Shaping a minibinder for the twitching motility protein PilT

How can a small helical protein grip a surface where nonpolar side chains lie among charged ones? This site on the twitching motility protein PilT from Brevundimonas mixes alanines, prolines and leucines with aspartates and arginines. Burying nonpolar surface generally pays, while burying a polar group without a partner has a cost.

Target sequence: MRLLLDTHVFIWAMGQVERLPDYVSDAIGDPDNEVWLSAASIYEIEYKRERDPLLRRLPGDLIPAADALPAEWLPINPRHALTAARLDRVHKDPWDRLIAAQAMVEGLIVVSVDPAMKAFGMETLW

Starting binder, 64 residues: SKAEEIKRKFKVMLWKVKILKKKKEKGKITEEELKQKVKEGVTLLVKYFVPDFEVEEVMEILLQ

The two are predicted to dock like this:
């Protein structure tokens, strides 16, 4: 499988792996799967950090924090941004829209509990 | 046991070790590069998420 973690799953995988269902954690840990992290998750965490004490506890530099995970960063390109802007208005969160758009353009399965991802018509793992 | 607790608390690094070992088998990285990458990840987890553990003890368990 080719997986894209949403922001919550990224945070949980780093510090609260018990919150992942066994089949999700097995998929992330499978060396035959590709696991990607969206650059949009960096933006979301840094944007929200000042208002959320739980996010303030995360490492100050999130880029090297991914070294603990079996994952690679997925940059945002113009196709991702264009696709995100044109998504159905079911969900207005700009970071979730970018994550969904990246999954559509790159052919990835989104790992997310958020029902809005299914509402975009995404293939999801959860 | 302490080994089982370490495997549970550092589960994400067990996943990364599997991937790094596969890269080493393919000749893409050396054993020294694998150990350094694992040490970097364990050090980060101890610093921010599980500070009650010793990096070198965790390394021994994860790399066995």
């Amino acid at each position: 499988m080719r997986l894209l973690l949403d922001t919550h799953v990224f945070i949980w995988a780093m510090g609260q792996v018990e919150r992942l269902p066994d089949y999700v954690s097995d998929a992330i840990g499978d060396p035959d799967n590709e696991v990607w992290l969206s650059a949009a998750s960096i933006y979301e965490i840094e944007y929200k950090r000042e208002r959320d004490p739980l996010l303030r506890r995360l490492p100050g530099d999130l880029i090297p924090a991914a070294d603990a995970l079996p994952a690679e960063w997925l940059p945002i390109n113009p196709r991702h941004a264009l696709t995100a802007a044109r998504l159905d208005r079911v969900h207005k969160d700009p970071w979730d829209r970018l994550i969904a758009a990246q999954a559509m353009v790159e052919g990835l399965i989104v790992v997310s509990v958020d029902p809005a991802m299914k509402a975009f018509g995404m293939e999801t793992l959860w | 046991s302490k080994a089982e607790e370490i495997k549970r608390k550092f589960k994400v690094m067990l996943w990364k070790v599997k991937i790094l070992k596969k890269k080493k088998e393919k000749g893409k990285i050396t054993e020294e590069e694998l150990k350094q990458k694992v040490k970097e990840g364990v050090t980060l987890l101890v610093k921010y998420f599980v500070p009650d553990f010793e990096v070198e003890e965790v390394m021994e368990i994860l790399l066995q």

Nothing here is measured; all structures and effects on binding are computed. Each trial makes substitutions in the best binder so far, called the template, and is judged against it.

Problem. Binder Lys23 has no steady partner, while Leu44 rests on target Ala65. Could K23H/L44V weaken the interaction?

Solution. Unlikely; predicted binding stays similar. His23 also finds no partner, and Val44 still meets Ala65, so the shorter side chain seems sufficient.

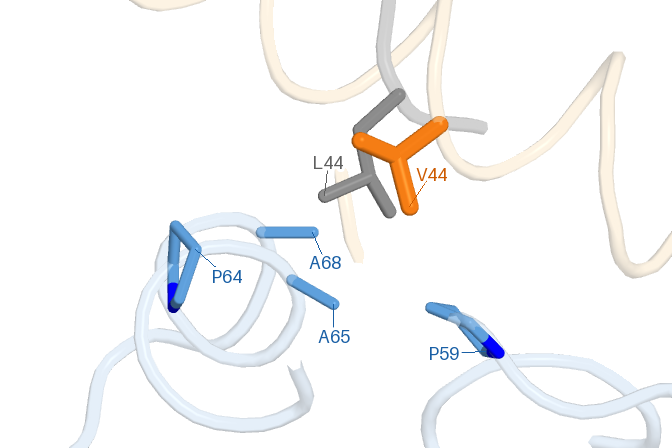
L44V near target Pro64 and Ala65, with the old side chain gray, the new one orange and target residues blue. These views use one predicted model apiece and draw its polar contacts as dashes; the text counts only contacts that most of the models share.

Problem. Binder Phe10 makes no lasting contact, whereas Trp15 covers target Val17, Ser25, Ile28, Gly29 and Pro70. Assess whether F10Y/W15A damages binding.

Solution. It doesn't; modelled binding is stable. Tyr10 stays unengaged and Ala15 keeps only Gly29. Binder Val12 now reaches target Ile28 and binder Lys11 pairs with target Asp26, perhaps offsetting the lost ring.

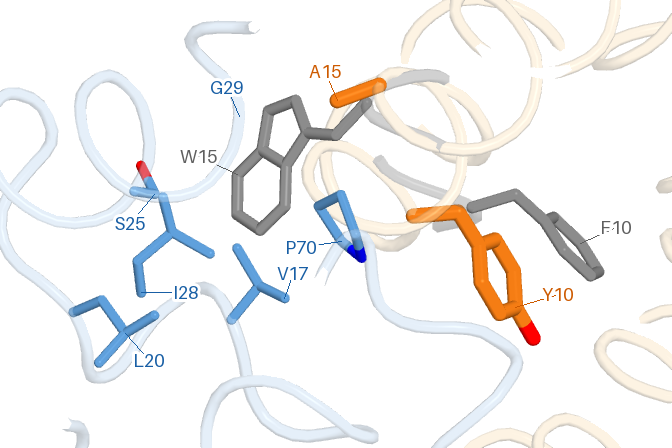
F10Y/W15A with target Val17, Ser25, Ile28 and Gly29.

Problem. Binder Lys16 hydrogen-bonds to the backbone of target Asp67 and Leu69. Were the binder to carry K16I, how would it fare?

Solution. Likely worse than the template. The variant cannot be placed reliably on the target. Isoleucine's side chain donates no hydrogen bonds, which this arrangement may need.

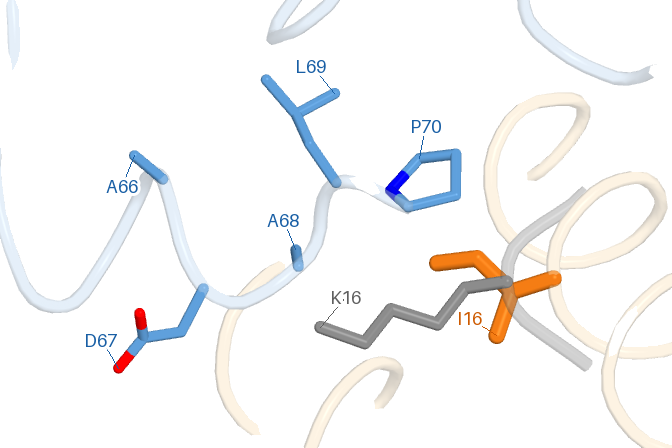
K16I beside target Asp67, Ala68 and Leu69.

Problem. Binder Val12 touches target Leu69, and Phe49 lies against target Met14, Gly15, Leu58 and Pro59. Could V12E/F49G weaken the interaction?

Solution. Unlikely; computed binding is about the same. The binder docks differently, however, with Glu12 against target Pro31 and Pro70 and Gly49 unengaged. The tie therefore says little about either residue's original role.

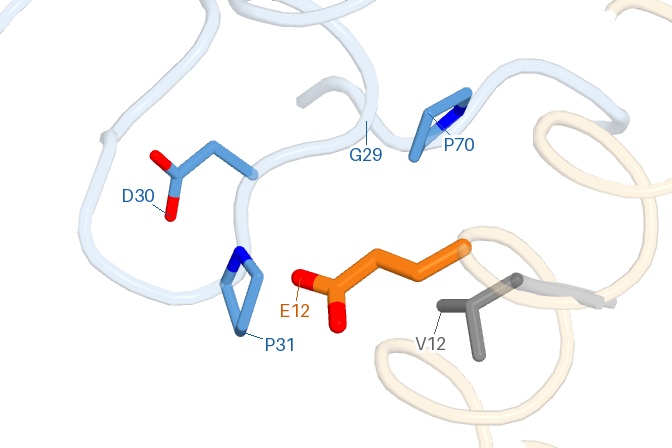
V12E near target Pro31 and Pro70, with the old binder laid onto the new pose.

Problem. Binder Lys37, in helix 3, has no regular contact with the target. Assess whether K37R damages binding.

Solution. It doesn't; binding is predicted to hold. Arg37 keeps the positive charge and only grazes target Asp67, probably too lightly to matter.

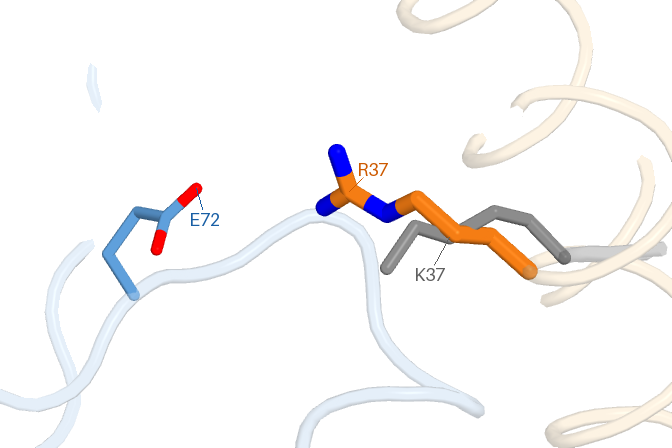
K37R with target Glu72.

Problem. Binder Glu40 sits near the like charge of target Asp67, and Leu45 contacts target Ala68. How would a binder carrying E40D/L45W fare?

Solution. Likely on par with the template, though this is doubtful because the variant's position on the target is uncertain. No dependable contacts explain the result.

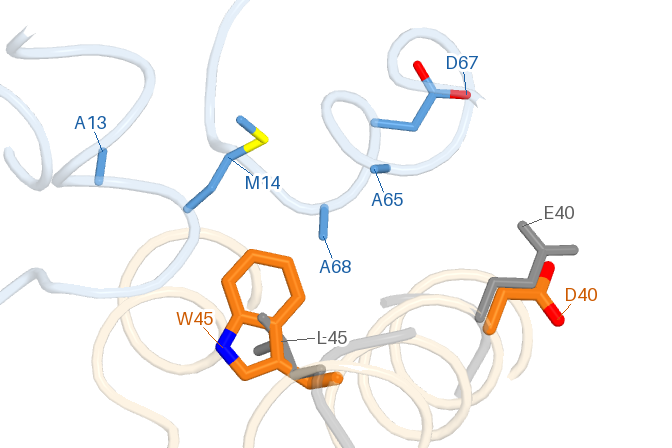
E40D/L45W near target Met14, Asp67 and Ala68.

Problem. Binder Glu40 still lies near target Asp67, while Tyr48 leans on target Pro59. Could E40Q/Y48F weaken the interaction?

Solution. Unlikely; it should stay similar in the model. Neutral Gln40 brushes Asp67, Phe48 keeps Pro59, and binder Lys16 gains a hydrogen bond to the backbone of target Ala66. Neither the repulsion nor the hydroxyl appears decisive.

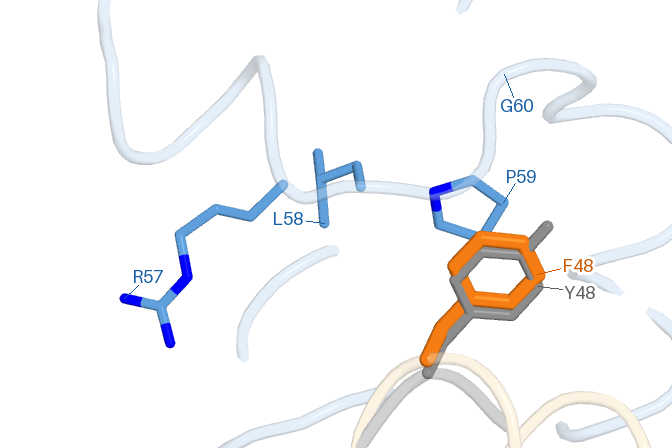
Y48F beside target Leu58, Pro59 and Gly60.

Problem. Binder Lys11 touches target Val17 and hydrogen-bonds to target Ser25, while binder Leu44 meets target Ala65. Assess whether K11Q/L44M damages binding.

Solution. It doesn't; expected binding is steady. Met44 preserves the nonpolar contact, while Gln11 just skims Val17, suggesting that the bond to Ser25 is dispensable here.

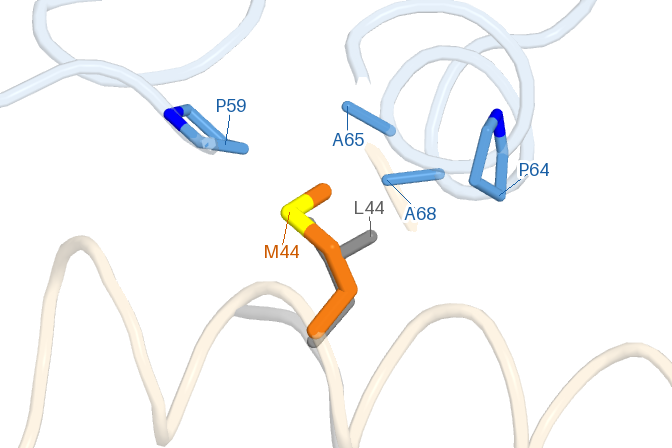
L44M near target Pro64 and Ala65.

Problem. Binder Lys11 reaches target Val17 and Ser25, and binder Lys22 rests on target Pro31. With K11R/K22R, how would the binder fare?

Solution. Likely level with the template. Arg11 trades its contacts for a salt bridge with target Asp26, and Arg22 adds one with target Asp32. Such pairs may gain little because water already solvates the charges well.

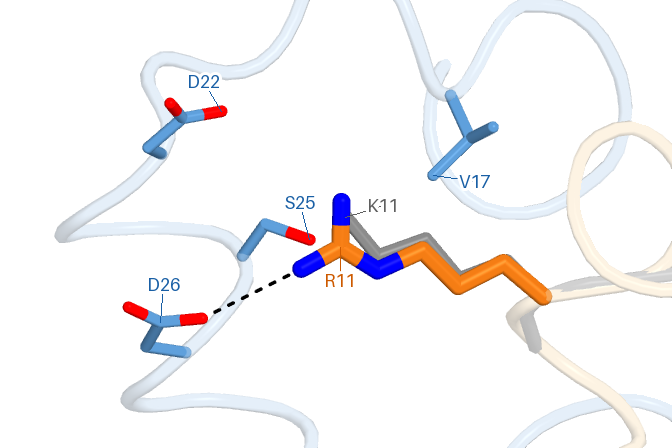
K11R near target Ser25 and Asp26.

Problem. The template is still the starting binder, whose Lys16 bonds to the backbone of target Asp67 and Leu69 and whose Lys23 is free. Could K16I/K23H weaken the interaction?

Solution. Unlikely; predicted binding is far stronger, and this becomes the template. The binder shifts, setting Ile16 on target Ala68, His23 against target Pro31 and Pro70, and Val12 on target Met14, Gly15 and Val17. K16I alone scored poorly, and K23H with L44V made no difference, so the two probably cooperate, replacing backbone bonds with a nonpolar fit.

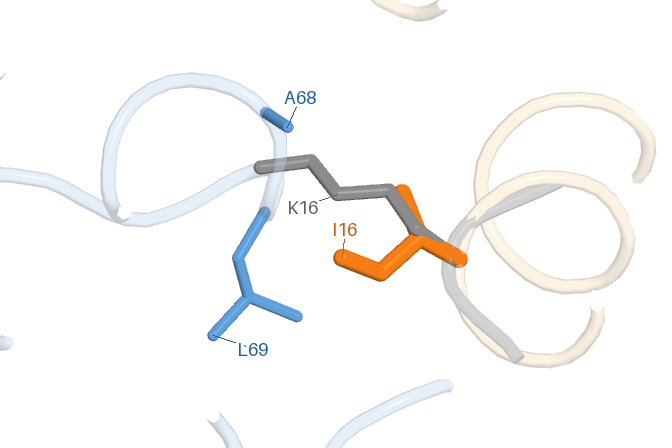
K16I beside target Ala68 and Leu69, with the old binder laid onto the new pose.

Problem. Binder Val12 now touches target Met14, Gly15 and Val17, and binder Leu44 meets target Pro64 and Ala65. Assess whether V12I/L44Y damages binding.

Solution. It does; modelled binding suffers greatly, and no reliable placement emerges. A tyrosine at 44 might crowd the interface, but neither substitution can be singled out.

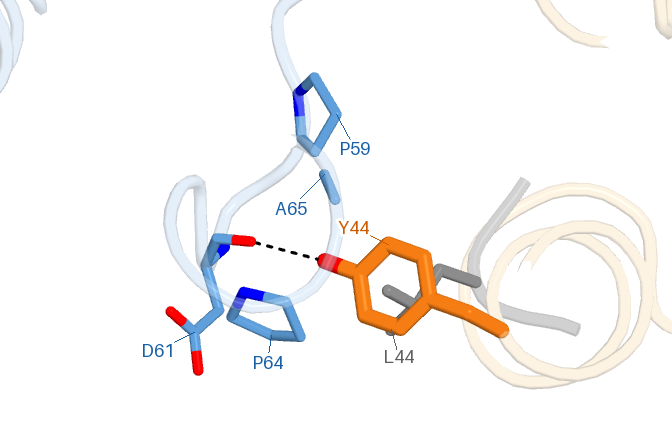
L44Y near target Asp61, Pro64 and Ala65.

Problem. Binder Phe49 lies against target Arg57 and Pro59. Were the binder to carry F49Q, how would it fare?

Solution. Likely far worse than the template, with no well-defined docking. A polar amide is probably a poor replacement for a ring against proline. Glycine was tolerated here earlier, but alongside V12E and in another pose.

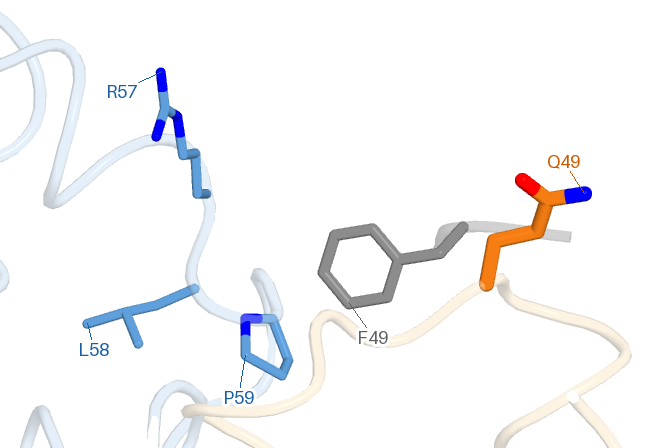
F49Q near target Arg57, Leu58 and Pro59, with the variant laid onto the earlier design's pose.

Problem. Binder Tyr48 spans target Pro59, Gly60 and Asp61, hydrogen-bonding to Asp61's side chain and backbone. Could Y48F weaken the interaction?

Solution. Unlikely; computed binding stays similar. Phe48 keeps Gly60 and Asp61 without the hydrogen bonds, and binder Lys47 loses its salt bridge to Asp61. These polar links seem optional.

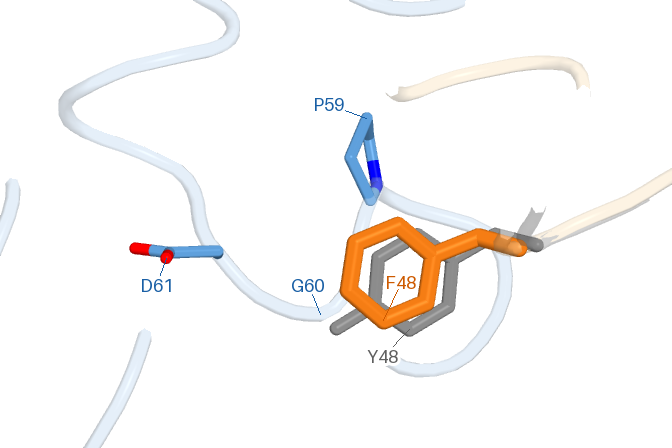
Y48F beside target Pro59, Gly60 and Asp61.

Problem. Binder His23 contacts target Pro31 and Pro70, while binder Lys26 touches Pro31 and pairs with target Asp32. Assess whether H23Y/K26R damages binding.

Solution. It does; predicted binding falls sharply. Both new residues keep the old partners, so their contacts don't explain it. Binder Leu20 leaves target Pro70 and binder Trp15 loses a hydrogen bond to target Ser25, hinting that the larger side chains disturb helix 2.

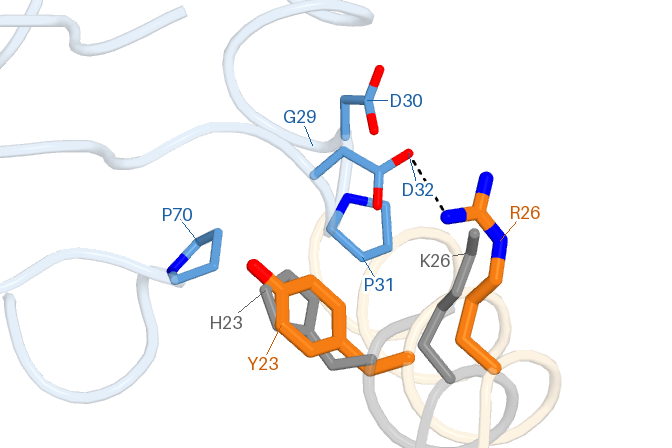
H23Y/K26R near target Pro31, Asp32 and Pro70.

Problem. Binder Val12 sits against target Met14, Gly15 and Val17. How would a binder carrying V12Y fare?

Solution. Likely far better than the template, which it replaces. Tyr12 presses on target Ala13 and Met14 and hydrogen-bonds to the backbone of target Ala65. Binder Met13 and Ile16 also gain target Ala68 and Leu69, respectively. The ring probably fills space that valine cannot, while its hydroxyl finds a partner.

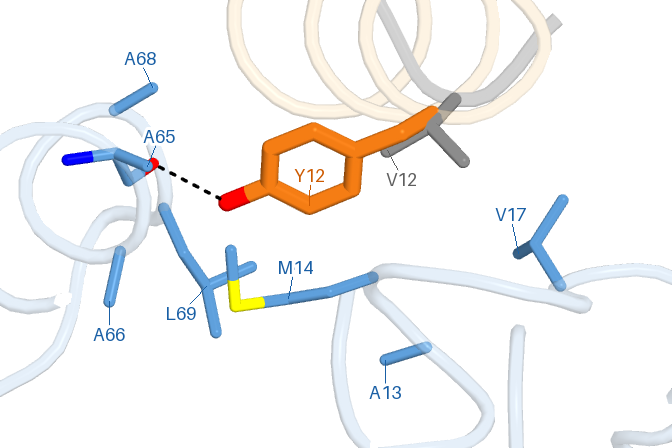
V12Y among target Ala13, Met14 and Ala65.

Problem. Binder Leu44 touches target Asp61, Pro64 and Ala65, and binder Leu45 touches target Pro59. Could L44V/L45Y weaken the interaction?

Solution. Unlikely; it is expected to strengthen it, and both substitutions enter the template. Val44 meets Pro59 and Pro64, while Tyr45 keeps Pro59 and hydrogen-bonds to the backbone of target Met14. Binder Lys47 regains its salt bridge to Asp61. The smaller residue may make room for its larger neighbour, though their contributions cannot be separated.

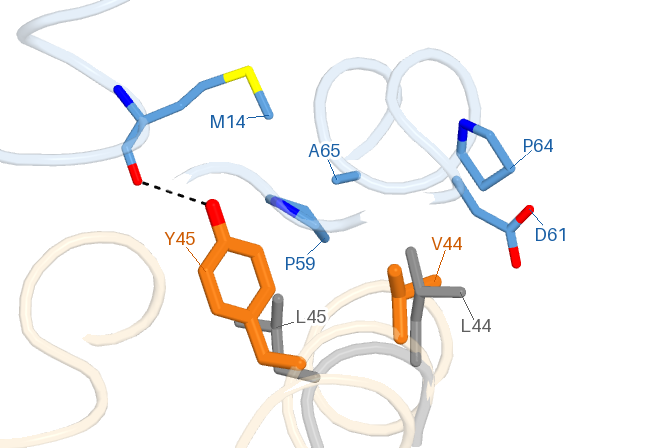
L44V/L45Y near target Met14, Pro59 and Pro64.

Problem. Binder Lys11 now only grazes target Val17 and Glu18. Assess whether K11H damages binding.

Solution. It does; modelled binding is far weaker. His11 brushes the same residues, so the contacts offer no explanation. Losing positive charge near Glu18 might matter in this pose, although neutral glutamine was tolerated in the starting one.

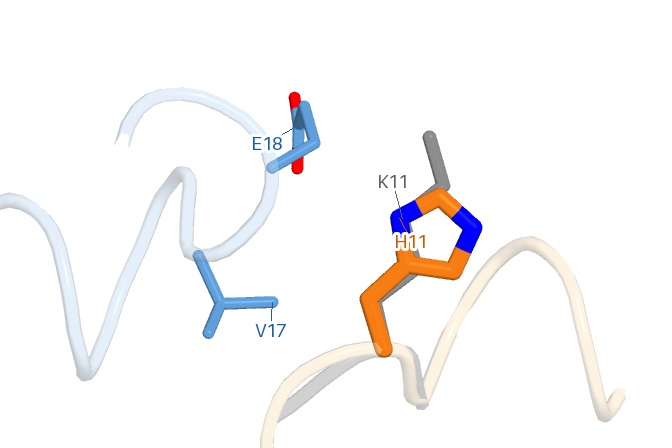
K11H beside target Val17 and Glu18.

The best design carries V12Y/K16I/K23H/L44V/L45Y and is predicted to bind far better than the starting binder, with a confidently modelled interface.

Final binder: SKAEEIKRKFKYMLWIVKILKKHKEKGKITEEELKQKVKEGVTVYVKYFVPDFEVEEVMEILLQ

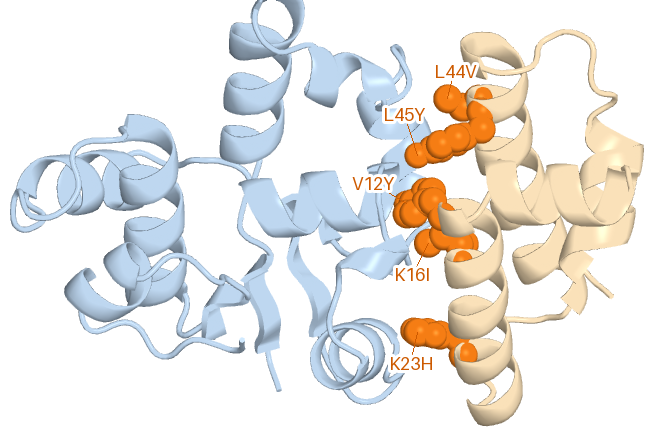
The final complex, with the target pale blue, the binder pale orange and side chains that differ from the start as orange spheres.

What does this target want? The predictions favor a largely nonpolar face, with tyrosine hydroxyls reaching the target's backbone. On binder helix 2, that means Tyr12 bridging target Met14 and Ala65, and Ile16 on target Ala68 and Leu69, paired with His23 against target Pro31 and Pro70. Binder Trp15 covers the patch around target Val17 and Ile28, though its importance in this pose is untested.

On binder helix 3, they favor compact Val44 beside Tyr45, and aromatic rings at 48 and 49, all gathered around target Pro59. The hydroxyl at 48 seems optional, and extra salt bridges brought no predicted gain.

In this pose, the predictions argue against glutamine at binder position 49, histidine at 11, and the pairs V12I/L44Y and H23Y/K26R. They also caution against K16I on its own, since it is favored only in the company of His23.